# Antibody Fv design against YaaA

The target was the S4 domain-containing protein YaaA, from the Terrabacteria group.

Target sequence: MKITTPYITLQQLLKLEGIVSSGGIVKAFLLEEKVYVNQERETRRGRKLYPGDHVTYDEYDLWIEAEEQHES

Starting heavy and light chains, each numbered sequentially: VH: QVQLQESGPGLVKPSETLSVTCTVSGGSKITRFRGYGWIRQPPGKGLEWIGSIIGLEITYYNPSLKSRVTISVDTSKNQFSLKLSSVTAADTAVYYCARLRHAFLDPGSSPVGYYFEHWGQGTLVTVSS VL: DIQMTQSPSTLSASVGDSVTITCRASQSISSLLAWYQQKPGKAPKLLIYKASTLRSGVPSRFSGSGSGTEFTLTISSLQPDDFATYYCQQAYSYVATFGQGTKLEIK

The predicted pose of the binder on its target:
């Protein structure tokens, strides 16, 4: 996933990828489902994800990348 | 990797109930965080959505089929099922199950619909005397 | 119901060509449109969602565009594996509807 901000939160990623139906259930989702950030289980919806971070869940295998800005 | 597989009777007599079961496997469980759906395709024709279940509770049915359709879930068997009552030859089709990806107008809103992200291989059900 | 209309119904092309398939919605669906590829005897595969977002593993020669009522799928530099039937689907309503399909045949 390419981002234009310095980071996104795990909650933002899960919503943007369509993995969860709403932000309201993300805390319950992270407690009940096994989501990994850099191969460690993560349960914090506010976890900051920077370029180079790796998120895995079920069939999802997602790398956070900085979007390159165009100079022209 | 999630896997979906339909199983059904192959042949159903007119006026009876068509029943197809989808088994979810590949290390994935049926959860209240996901949606599941049924789509059919008559031989040589296009795709027709039958119905979906969201959050294990909320069902949506194609209005043209609504009076004849029931979707149910058995989480203990990791299965969800379709029943279509009072069938005719027009119900002859390949029946697909699917797991949904939620669709949002924006990330801050509730979902408004869905895409069919993972499909089973399909099972043909023929309605014939 | 939101009706989805595809054109053309059949399209003939050669390996290496670029082709465009059009999908129109009977009302605005914002950008909530998917494209599927289906080969004979196989289940459809989701290629593109949100009108232009490629699903992981889909070759970059596939691209989608559009919003509102008119959408296109473009396949550049056709490969033999791309000859299939393509469907659009609106995701703006819980009552999902598909286009009638476009068969892409080898010339």
């Amino acid at each position: 996933m390419k981002i234009t901000t310095p980071y996104i939160t795990l909650q933002q990623l899960l919503k943007l990828e369509g993995i969860v139906s709403s932000g309201g259930i993300v805390k319950a989702f992270l407690l009940e489902e096994k989501v990994y950030v850099n191969q460690e289980r993560e349960t914090r919806r506010g976890r900051k994800l920077y370029p180079g971070d790796h998120v895995t869940y079920d069939e999802y295998d997602l790398w956070i990348e900085a979007e390159e800005q165009h100079e022209s | 990797q999630v896997q979906l597989q339909e199983s059904g009777p192959g042949l159903v007599k007119p006026s009876e109930t068509l029943s197809v079961t989808c088994t979810v496997s590949g290390g994935s469980k049926i959860t209240r965080f996901r949606g599941y759906g049924w789509i059919r395709q008559p031989p040589g024709k296009g795709l027709e959505w039958i119905g979906s279940i969201i959050g294990l509770e909320i069902t949506y049915y194609n209005p043209s089929l609504k009076s004849r359709v029931t979707i149910s879930v058995d989480t203990s068997k990791n299965q969800f099922s379709l029943k279509l009552s009072s069938v005719t030859a027009a119900d002859t089709a390949v029946y697909y199950c699917a797991r949904l990806r939620h669709a949002f107008l924006d990330p801050g809103s509730s979902p408004v619909g869905y895409y069919f992200e993972h499909w089973g291989q399909g099972t043909l059900v023929t309605v014939s005397s | 119901d939101i009706q989805m209309t595809q054109s053309p119904s059949t399209l003939s092309a050669s390996v290496g060509d670029s082709v465009t398939i059009t999908c129109r919605a009977s009302q605005s669906i914002s950008s909530l449109l998917a494209w599927y590829q289906q080969k004979p005897g196989k289940a459809p595969k989701l290629l593109i969602y949100k009108a232009s977002t490629l699903r992981s593993g889909v070759p970059s020669r596939f691209s989608g565009s559009g919003s509102g009522t008119e959408f296109t799928l473009t396949i550049s530099s056709l490969q033999p594996d791309d000859f299939a039937t393509y469907y659009c689907q609106q995701a703006y309503s819980y009552v999902a509807t598909f286009g009638q399909g476009t068969k892409l045949e080898i010339k």

All structures were computed, and any gain, loss or preservation of binding was predicted rather than measured.

Trial 1. The variant with heavy histidine 102 to phenylalanine and heavy serine 109 to tyrosine was a roughly equivalent binder in prediction to the starting design, the initial baseline. Both swaps enlarged side chains in CDR-H3. Neither design settled into a reliable pose, so no contacts could be compared, and the swaps were set aside.

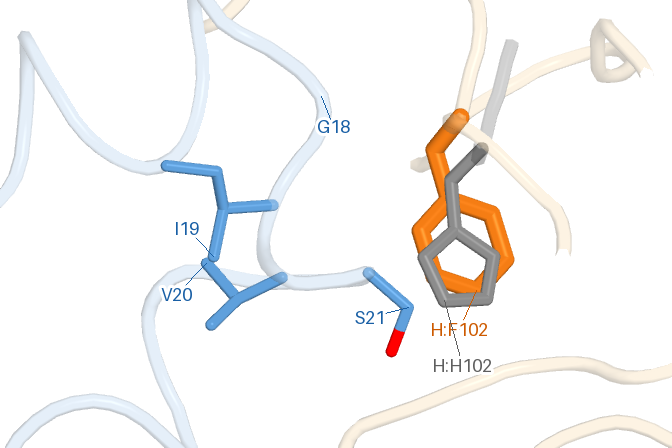
Heavy histidine 102 to phenylalanine with target Gly18, Ile19, Val20 and Ser21 (old side chain gray, new one orange, target residues blue). Here and below, any dashes link polar atoms that lie close in one sampled model; the discussion ignores those that don't recur across predictions.

Trial 2. Heavy phenylalanine 33 to tryptophan with heavy histidine 118 to asparagine brought no real predicted gain or loss. Heavy Trp33, in CDR-H1, lay against target Ile25, Ala28, Phe29, Glu32 and Glu33, a largely helical patch whose nonpolar part could suit a ring. Heavy Asn118, in CDR-H3, hydrogen-bonded to target Glu59. The baseline had no dependable pose for comparison, and it stayed.

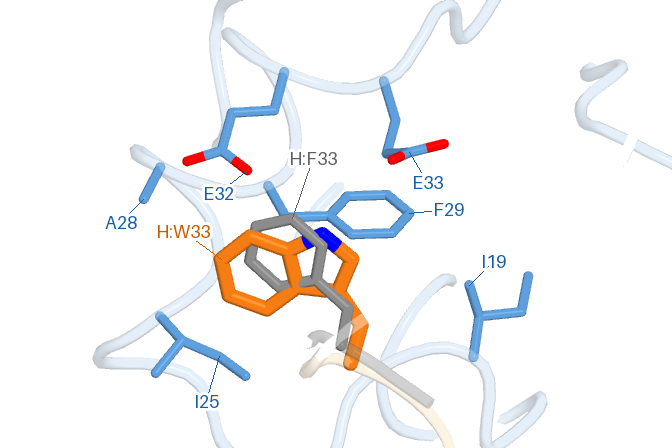
Heavy phenylalanine 33 to tryptophan with target Ile25, Ala28, Phe29, Glu32 and Glu33.

Trial 3. With heavy phenylalanine 33 to asparagine alone, the Fv was predicted to bind worse than the baseline. Neither pose was trustworthy. If this position faced the patch seen in trial 2, a small polar amide would have covered it poorly. Heavy Phe33 was retained.

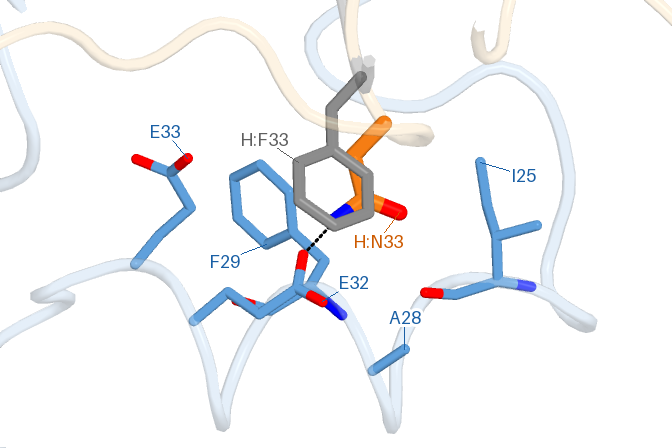
Heavy phenylalanine 33 to asparagine with target Ile25, Ala28 and Phe29.

Trial 4. Heavy histidine 102 to phenylalanine, on its own, made little difference to predicted binding. Exchanging a polar ring for a nonpolar one left the pose unresolved, and the swap was not kept.

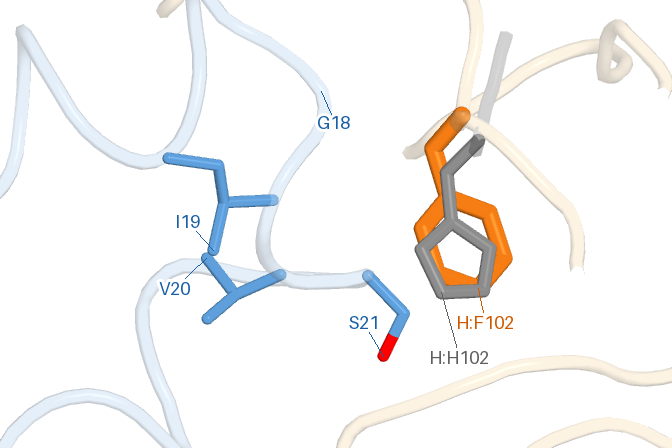
Heavy histidine 102 to phenylalanine with target Gly18, Val20 and Ser21.

Trial 5. The variant with heavy phenylalanine 33 to lysine and heavy arginine 101 to tyrosine was a weaker predicted binder than the baseline. CDR-H1 traded a ring for a positive charge, and CDR-H3 did the reverse. Without a reliable pose, the loss could not be traced to either swap. Both were discarded.

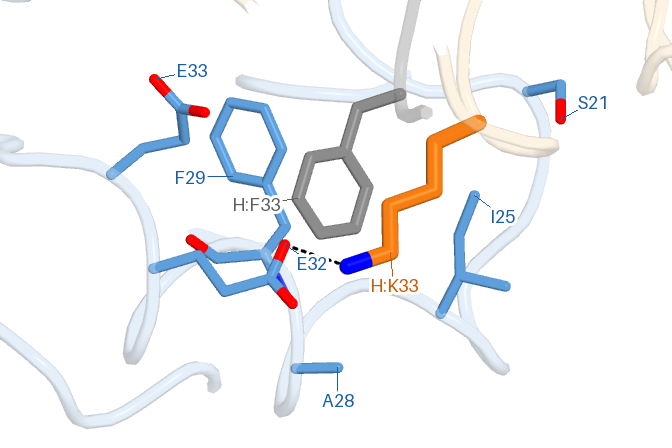
Heavy phenylalanine 33 to lysine with target Ile25, Phe29, Glu32 and Glu33.

Trial 6. Heavy phenylalanine 33 to asparagine with heavy glycine 108 to alanine was dropped, with worse predicted binding. The pose remained uncertain. Heavy Asn33 had already been unfavorable alone, so the effect of the added methyl group in CDR-H3 was unclear.

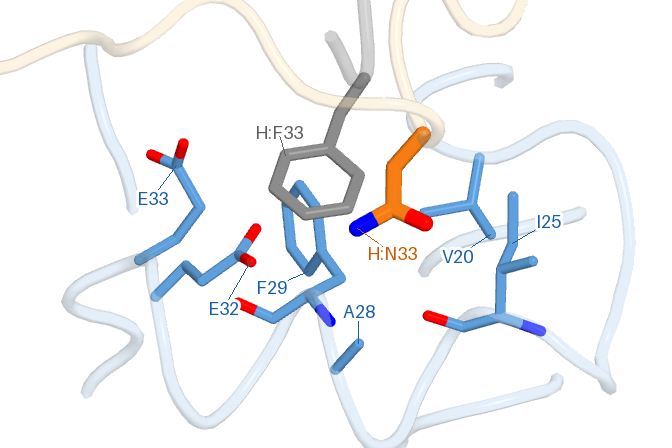
Heavy phenylalanine 33 to asparagine with target Val20, Ile25, Ala28 and Phe29.

Trial 7. With heavy phenylalanine 33 to threonine and heavy phenylalanine 104 to leucine, the Fv was expected to bind worse than the baseline. Each swap removed an aromatic ring, from CDR-H1 and CDR-H3 respectively. Reduced packing was plausible, but no dependable contacts confirmed it. Neither was kept.

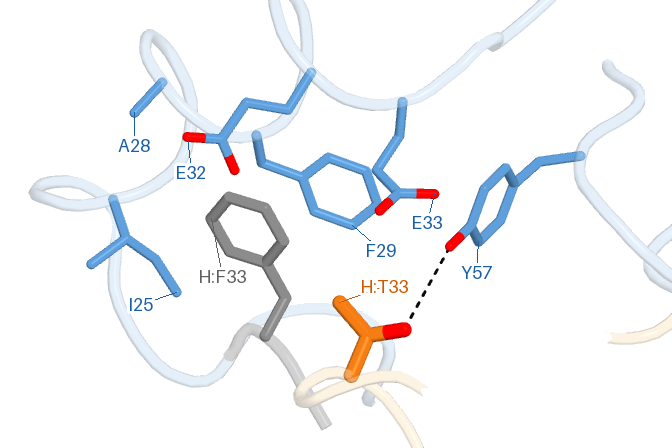
Heavy phenylalanine 33 to threonine with target Ile25, Ala28, Phe29 and Tyr57.

Trial 8. Heavy serine 28 to lysine and heavy phenylalanine 33 to tyrosine, both in CDR-H1, left predicted binding about the same. The pose was still unsettled and the baseline stood. Together with trial 2, this suggested that the starting design tolerated other rings at heavy position 33.

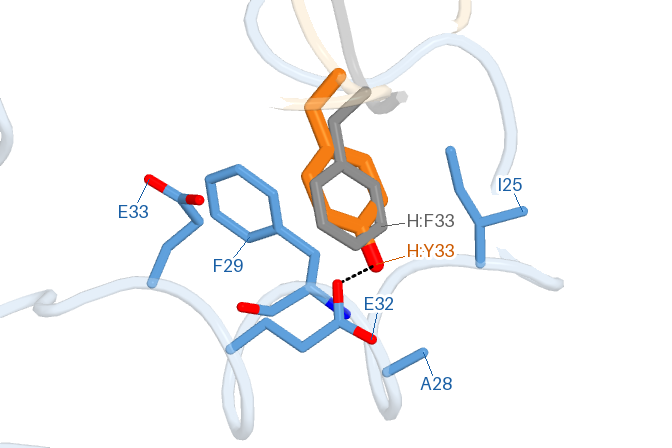
Heavy phenylalanine 33 to tyrosine with target Ile25, Ala28, Phe29 and Glu32.

Trial 9. The heavy proline 111 to asparagine variant was a far stronger predicted binder and became the baseline. Where there had been no reliable pose, heavy Asn111 in CDR-H3 now grazed Ser21 in a target loop. So faint a contact hardly explained the gain. Proline restricts the backbone and lacks an amide hydrogen, so removing it may have let CDR-H3 fit against that loop.

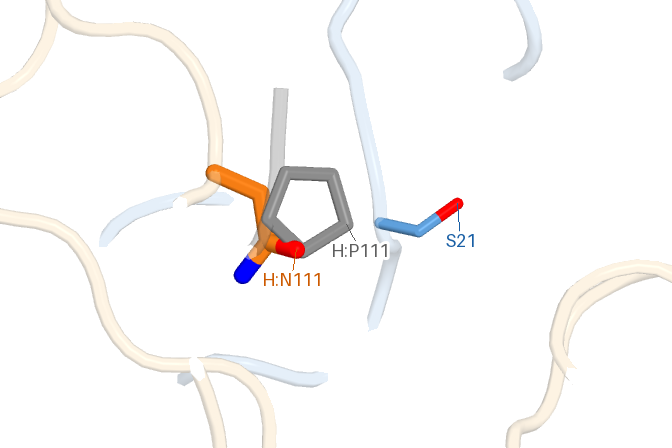
Heavy proline 111 to asparagine with target Ser21.

Trial 10. Heavy phenylalanine 104 to leucine with heavy glutamate 117 to aspartate was rejected, with far worse predicted binding. Heavy Phe104 had rested on target Lys15 and Ser21, whereas leucine reached only Lys15. Heavy Glu117, also in CDR-H3, had packed against and hydrogen-bonded to target Tyr60. The shorter aspartate lost that hold while remaining near the like charge of target Glu59. Heavy Arg101 also lost its hydrogen bond to the target Glu17 backbone. Reduced reach at either swapped position could have contributed.

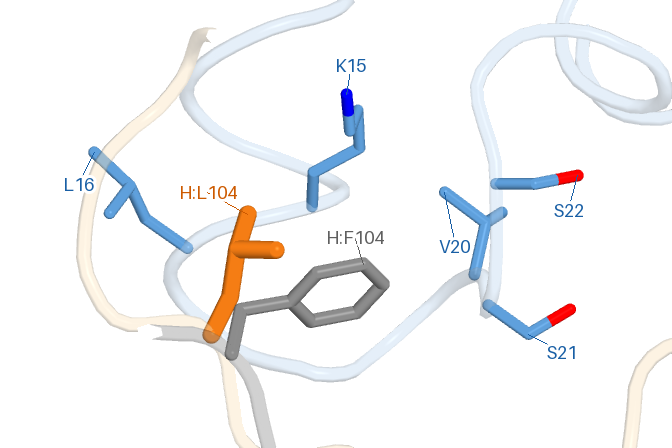
Heavy phenylalanine 104 to leucine with target Lys15, Val20, Ser21 and Ser22.

Trial 11. With heavy histidine 102 to phenylalanine and heavy aspartate 106 to serine, the Fv was predicted to bind better than the baseline, and both swaps were carried forward. Like the histidine, heavy Phe102 packed on target Gly18, Val20 and Ser21 and made a backbone-to-backbone hydrogen bond with Gly18. Heavy position 106 only brushed target Leu16, before and after. Elsewhere, heavy Arg34 gained a hydrogen bond to target Tyr57, and heavy Phe104 reached target Ser22. A less polar ring beside target Val20, or less negative charge near an acidic surface, may have helped. Neither swap was tested alone on this baseline.

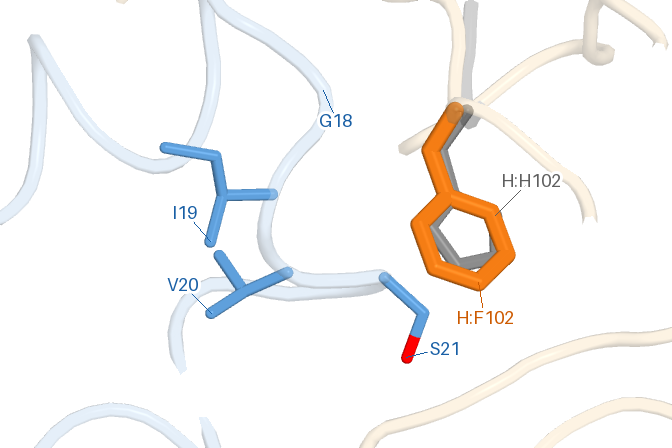
Heavy histidine 102 to phenylalanine with target Gly18, Ile19, Val20 and Ser21.

Trial 12. Heavy arginine 32 to histidine and heavy phenylalanine 102 to leucine made predicted binding far weaker. In the baseline, heavy Arg32 in CDR-H1 formed a salt bridge with target Glu32, and heavy Phe102 covered the target loop at Gly18. The variant had no reliable pose and was discarded. A shorter, mostly neutral histidine would replace that salt bridge poorly, and leucine offered no flat ring, but the two effects were not separated.

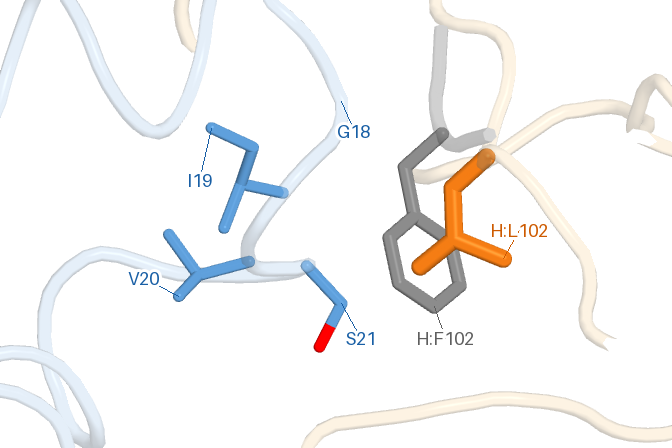
Heavy phenylalanine 102 to leucine with target Gly18, Val20 and Ser21.

Trial 13. The variant with heavy proline 107 to asparagine and light tyrosine 49 to methionine was a stronger predicted binder and became the baseline. Heavy Pro107 had packed on target Gln12 and Leu16, with a backbone hydrogen bond to target Lys15. Light Tyr49, in the framework, had only skimmed target Glu17. Neither replacement made a lasting target contact, but their neighbors changed. Heavy Gly108 took over a backbone hydrogen bond to target Lys15 from heavy Ser109, heavy Glu117 gained packing on target Tyr60, and light Lys50 hydrogen-bonded to the target Leu16 backbone. The benefit was probably indirect and could not be assigned to either swap.

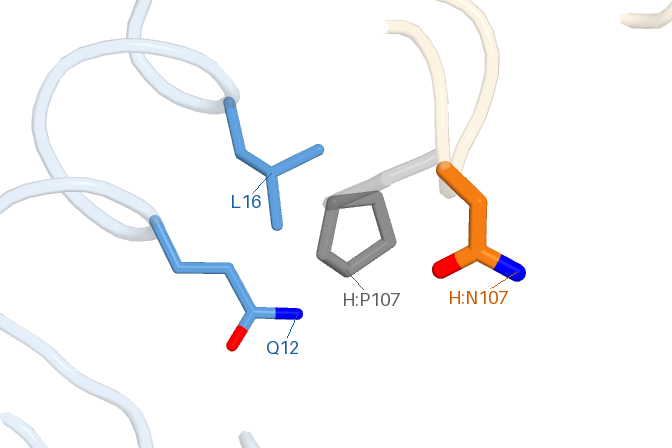
Heavy proline 107 to asparagine with target Gln12 and Leu16.

Trial 14. Heavy phenylalanine 33 to leucine with heavy phenylalanine 104 to leucine was dropped, with much worse predicted binding. Heavy Phe33 had covered target Ile25, Ala28, Phe29, Glu32 and Glu33, while heavy Phe104 spanned target Lys15, Val20, Ser21 and Ser22. With both leucines, the pose became unreliable. This suggested that nonpolar character alone was insufficient at one or both sites.

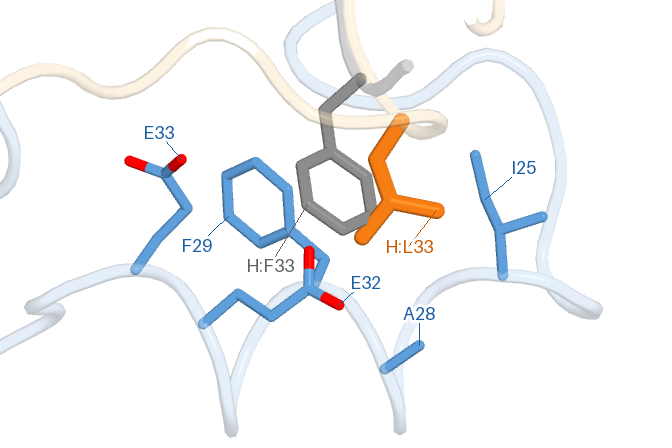
Heavy phenylalanine 33 to leucine with target Ile25, Ala28, Phe29, Glu32 and Glu33.

Trial 15. With heavy phenylalanine 102 to isoleucine and light arginine 55 to leucine, the Fv was expected to bind far worse than the baseline, which stayed. Heavy Ile102 kept the backbone bond to target Gly18 and the packing on Gly18 and Ser21, but missed Val20. Light Arg55, in CDR-L2, had lightly touched target Glu59, whereas leucine made no stable contact. Heavy Phe104 also lost target Ser21. New hydrogen bonds, from the heavy Arg32 and Phe33 backbones to target Ser21 and from heavy Arg34 to target Tyr60, did not compensate. Thinner packing or the lost positive charge may have been responsible.

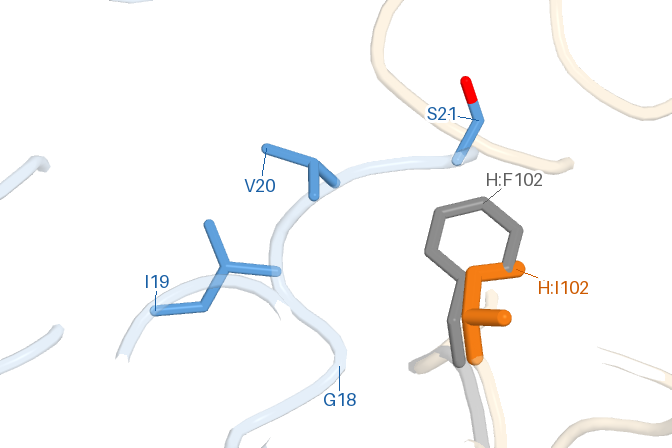
Heavy phenylalanine 102 to isoleucine with target Gly18, Val20 and Ser21.

Trial 16. Heavy phenylalanine 33 to isoleucine and heavy arginine 99 to histidine made predicted binding much weaker. The swaps removed the ring lying on the target helix and a CDR-H3 arginine that formed salt bridges with target Asp58 and Glu59. No dependable pose remained. Either loss could have mattered, and neither swap was kept.

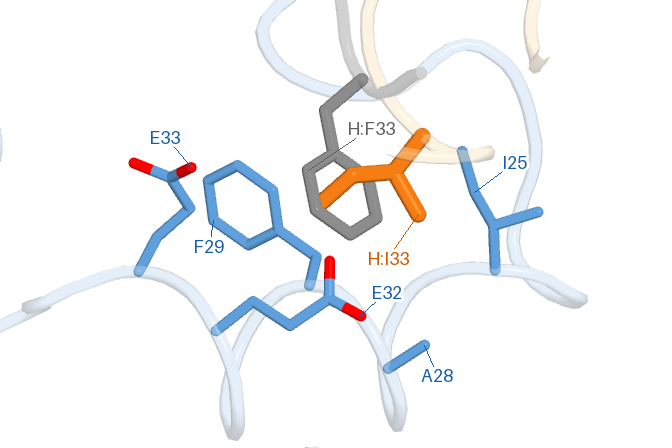
Heavy phenylalanine 33 to isoleucine with target Ile25, Ala28, Phe29 and Glu32.

Trial 17. The variant with heavy phenylalanine 33 to tyrosine and heavy phenylalanine 102 to tryptophan was a far weaker predicted binder than the baseline and was rejected. Heavy Tyr33 kept most of the old packing, though not on target Ala28, and hydrogen-bonded to the Ala28 backbone and to target Glu32. Heavy Trp102 packed on the same residues as phenylalanine but lost the backbone bond to target Gly18. Packing of heavy Glu117 on target Tyr60 and of heavy His118 on target Glu59 disappeared, as did the light Lys50 bond to target Leu16. The extra bulk at one or both positions may have shifted the Fv.

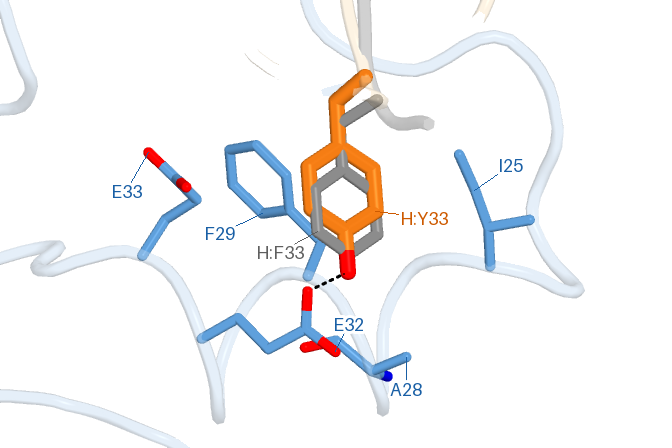
Heavy phenylalanine 33 to tyrosine with target Ala28, Phe29, Glu32 and Glu33.

The best design came from trial 13. It had a confidently modelled interface and far better predicted binding than the start. It carried heavy Phe102, Ser106, Asn107 and Asn111, and light Met49.

Final sequences: VH: QVQLQESGPGLVKPSETLSVTCTVSGGSKITRFRGYGWIRQPPGKGLEWIGSIIGLEITYYNPSLKSRVTISVDTSKNQFSLKLSSVTAADTAVYYCARLRFAFLSNGSSNVGYYFEHWGQGTLVTVSS VL: DIQMTQSPSTLSASVGDSVTITCRASQSISSLLAWYQQKPGKAPKLLIMKASTLRSGVPSRFSGSGSGTEFTLTISSLQPDDFATYYCQQAYSYVATFGQGTKLEIK

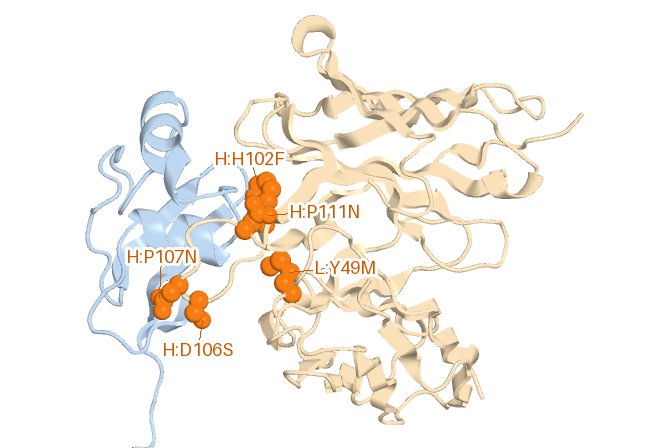
The whole final complex, with the target pale blue, the binder pale orange and side chains that differ from the start as orange spheres.

Against this target, the predictions favored a heavy-chain interface built on rings, arginines and backbone hydrogen bonds. Heavy Phe33 covered the target helix around Ile25, Ala28 and Phe29, while heavy Phe102 and Phe104 covered the target stretch from Lys15 to Ser22. Arginines matched the acidic residues: heavy Arg32 paired with target Glu32, heavy Arg34 with target Asp58, heavy Arg99 with target Asp58 and Glu59, and heavy Arg101 with target Glu17. Heavy Glu117 reached target Tyr60 despite the nearby like charge, and heavy His118 engaged target Glu59.

The predictions also favored a CDR-H3 backbone able to meet the target closely. Heavy Asn111, the only single swap to bring a gain, ended up hydrogen-bonded to the target Ser21 backbone. The backbones of heavy Phe102, Gly108 and Ser109 bonded to target Gly18, Lys15 and Gly23 respectively, and light Lys50 added a bond to the target Leu16 backbone.

The predictions argued against proline at heavy position 111 and asparagine at heavy position 33. On the less certain evidence of paired swaps, they also disfavored non-aromatic side chains at heavy positions 33, 102 and 104, enlarging the rings at 33 and 102 together, shortening heavy Glu117, and removing interface arginines.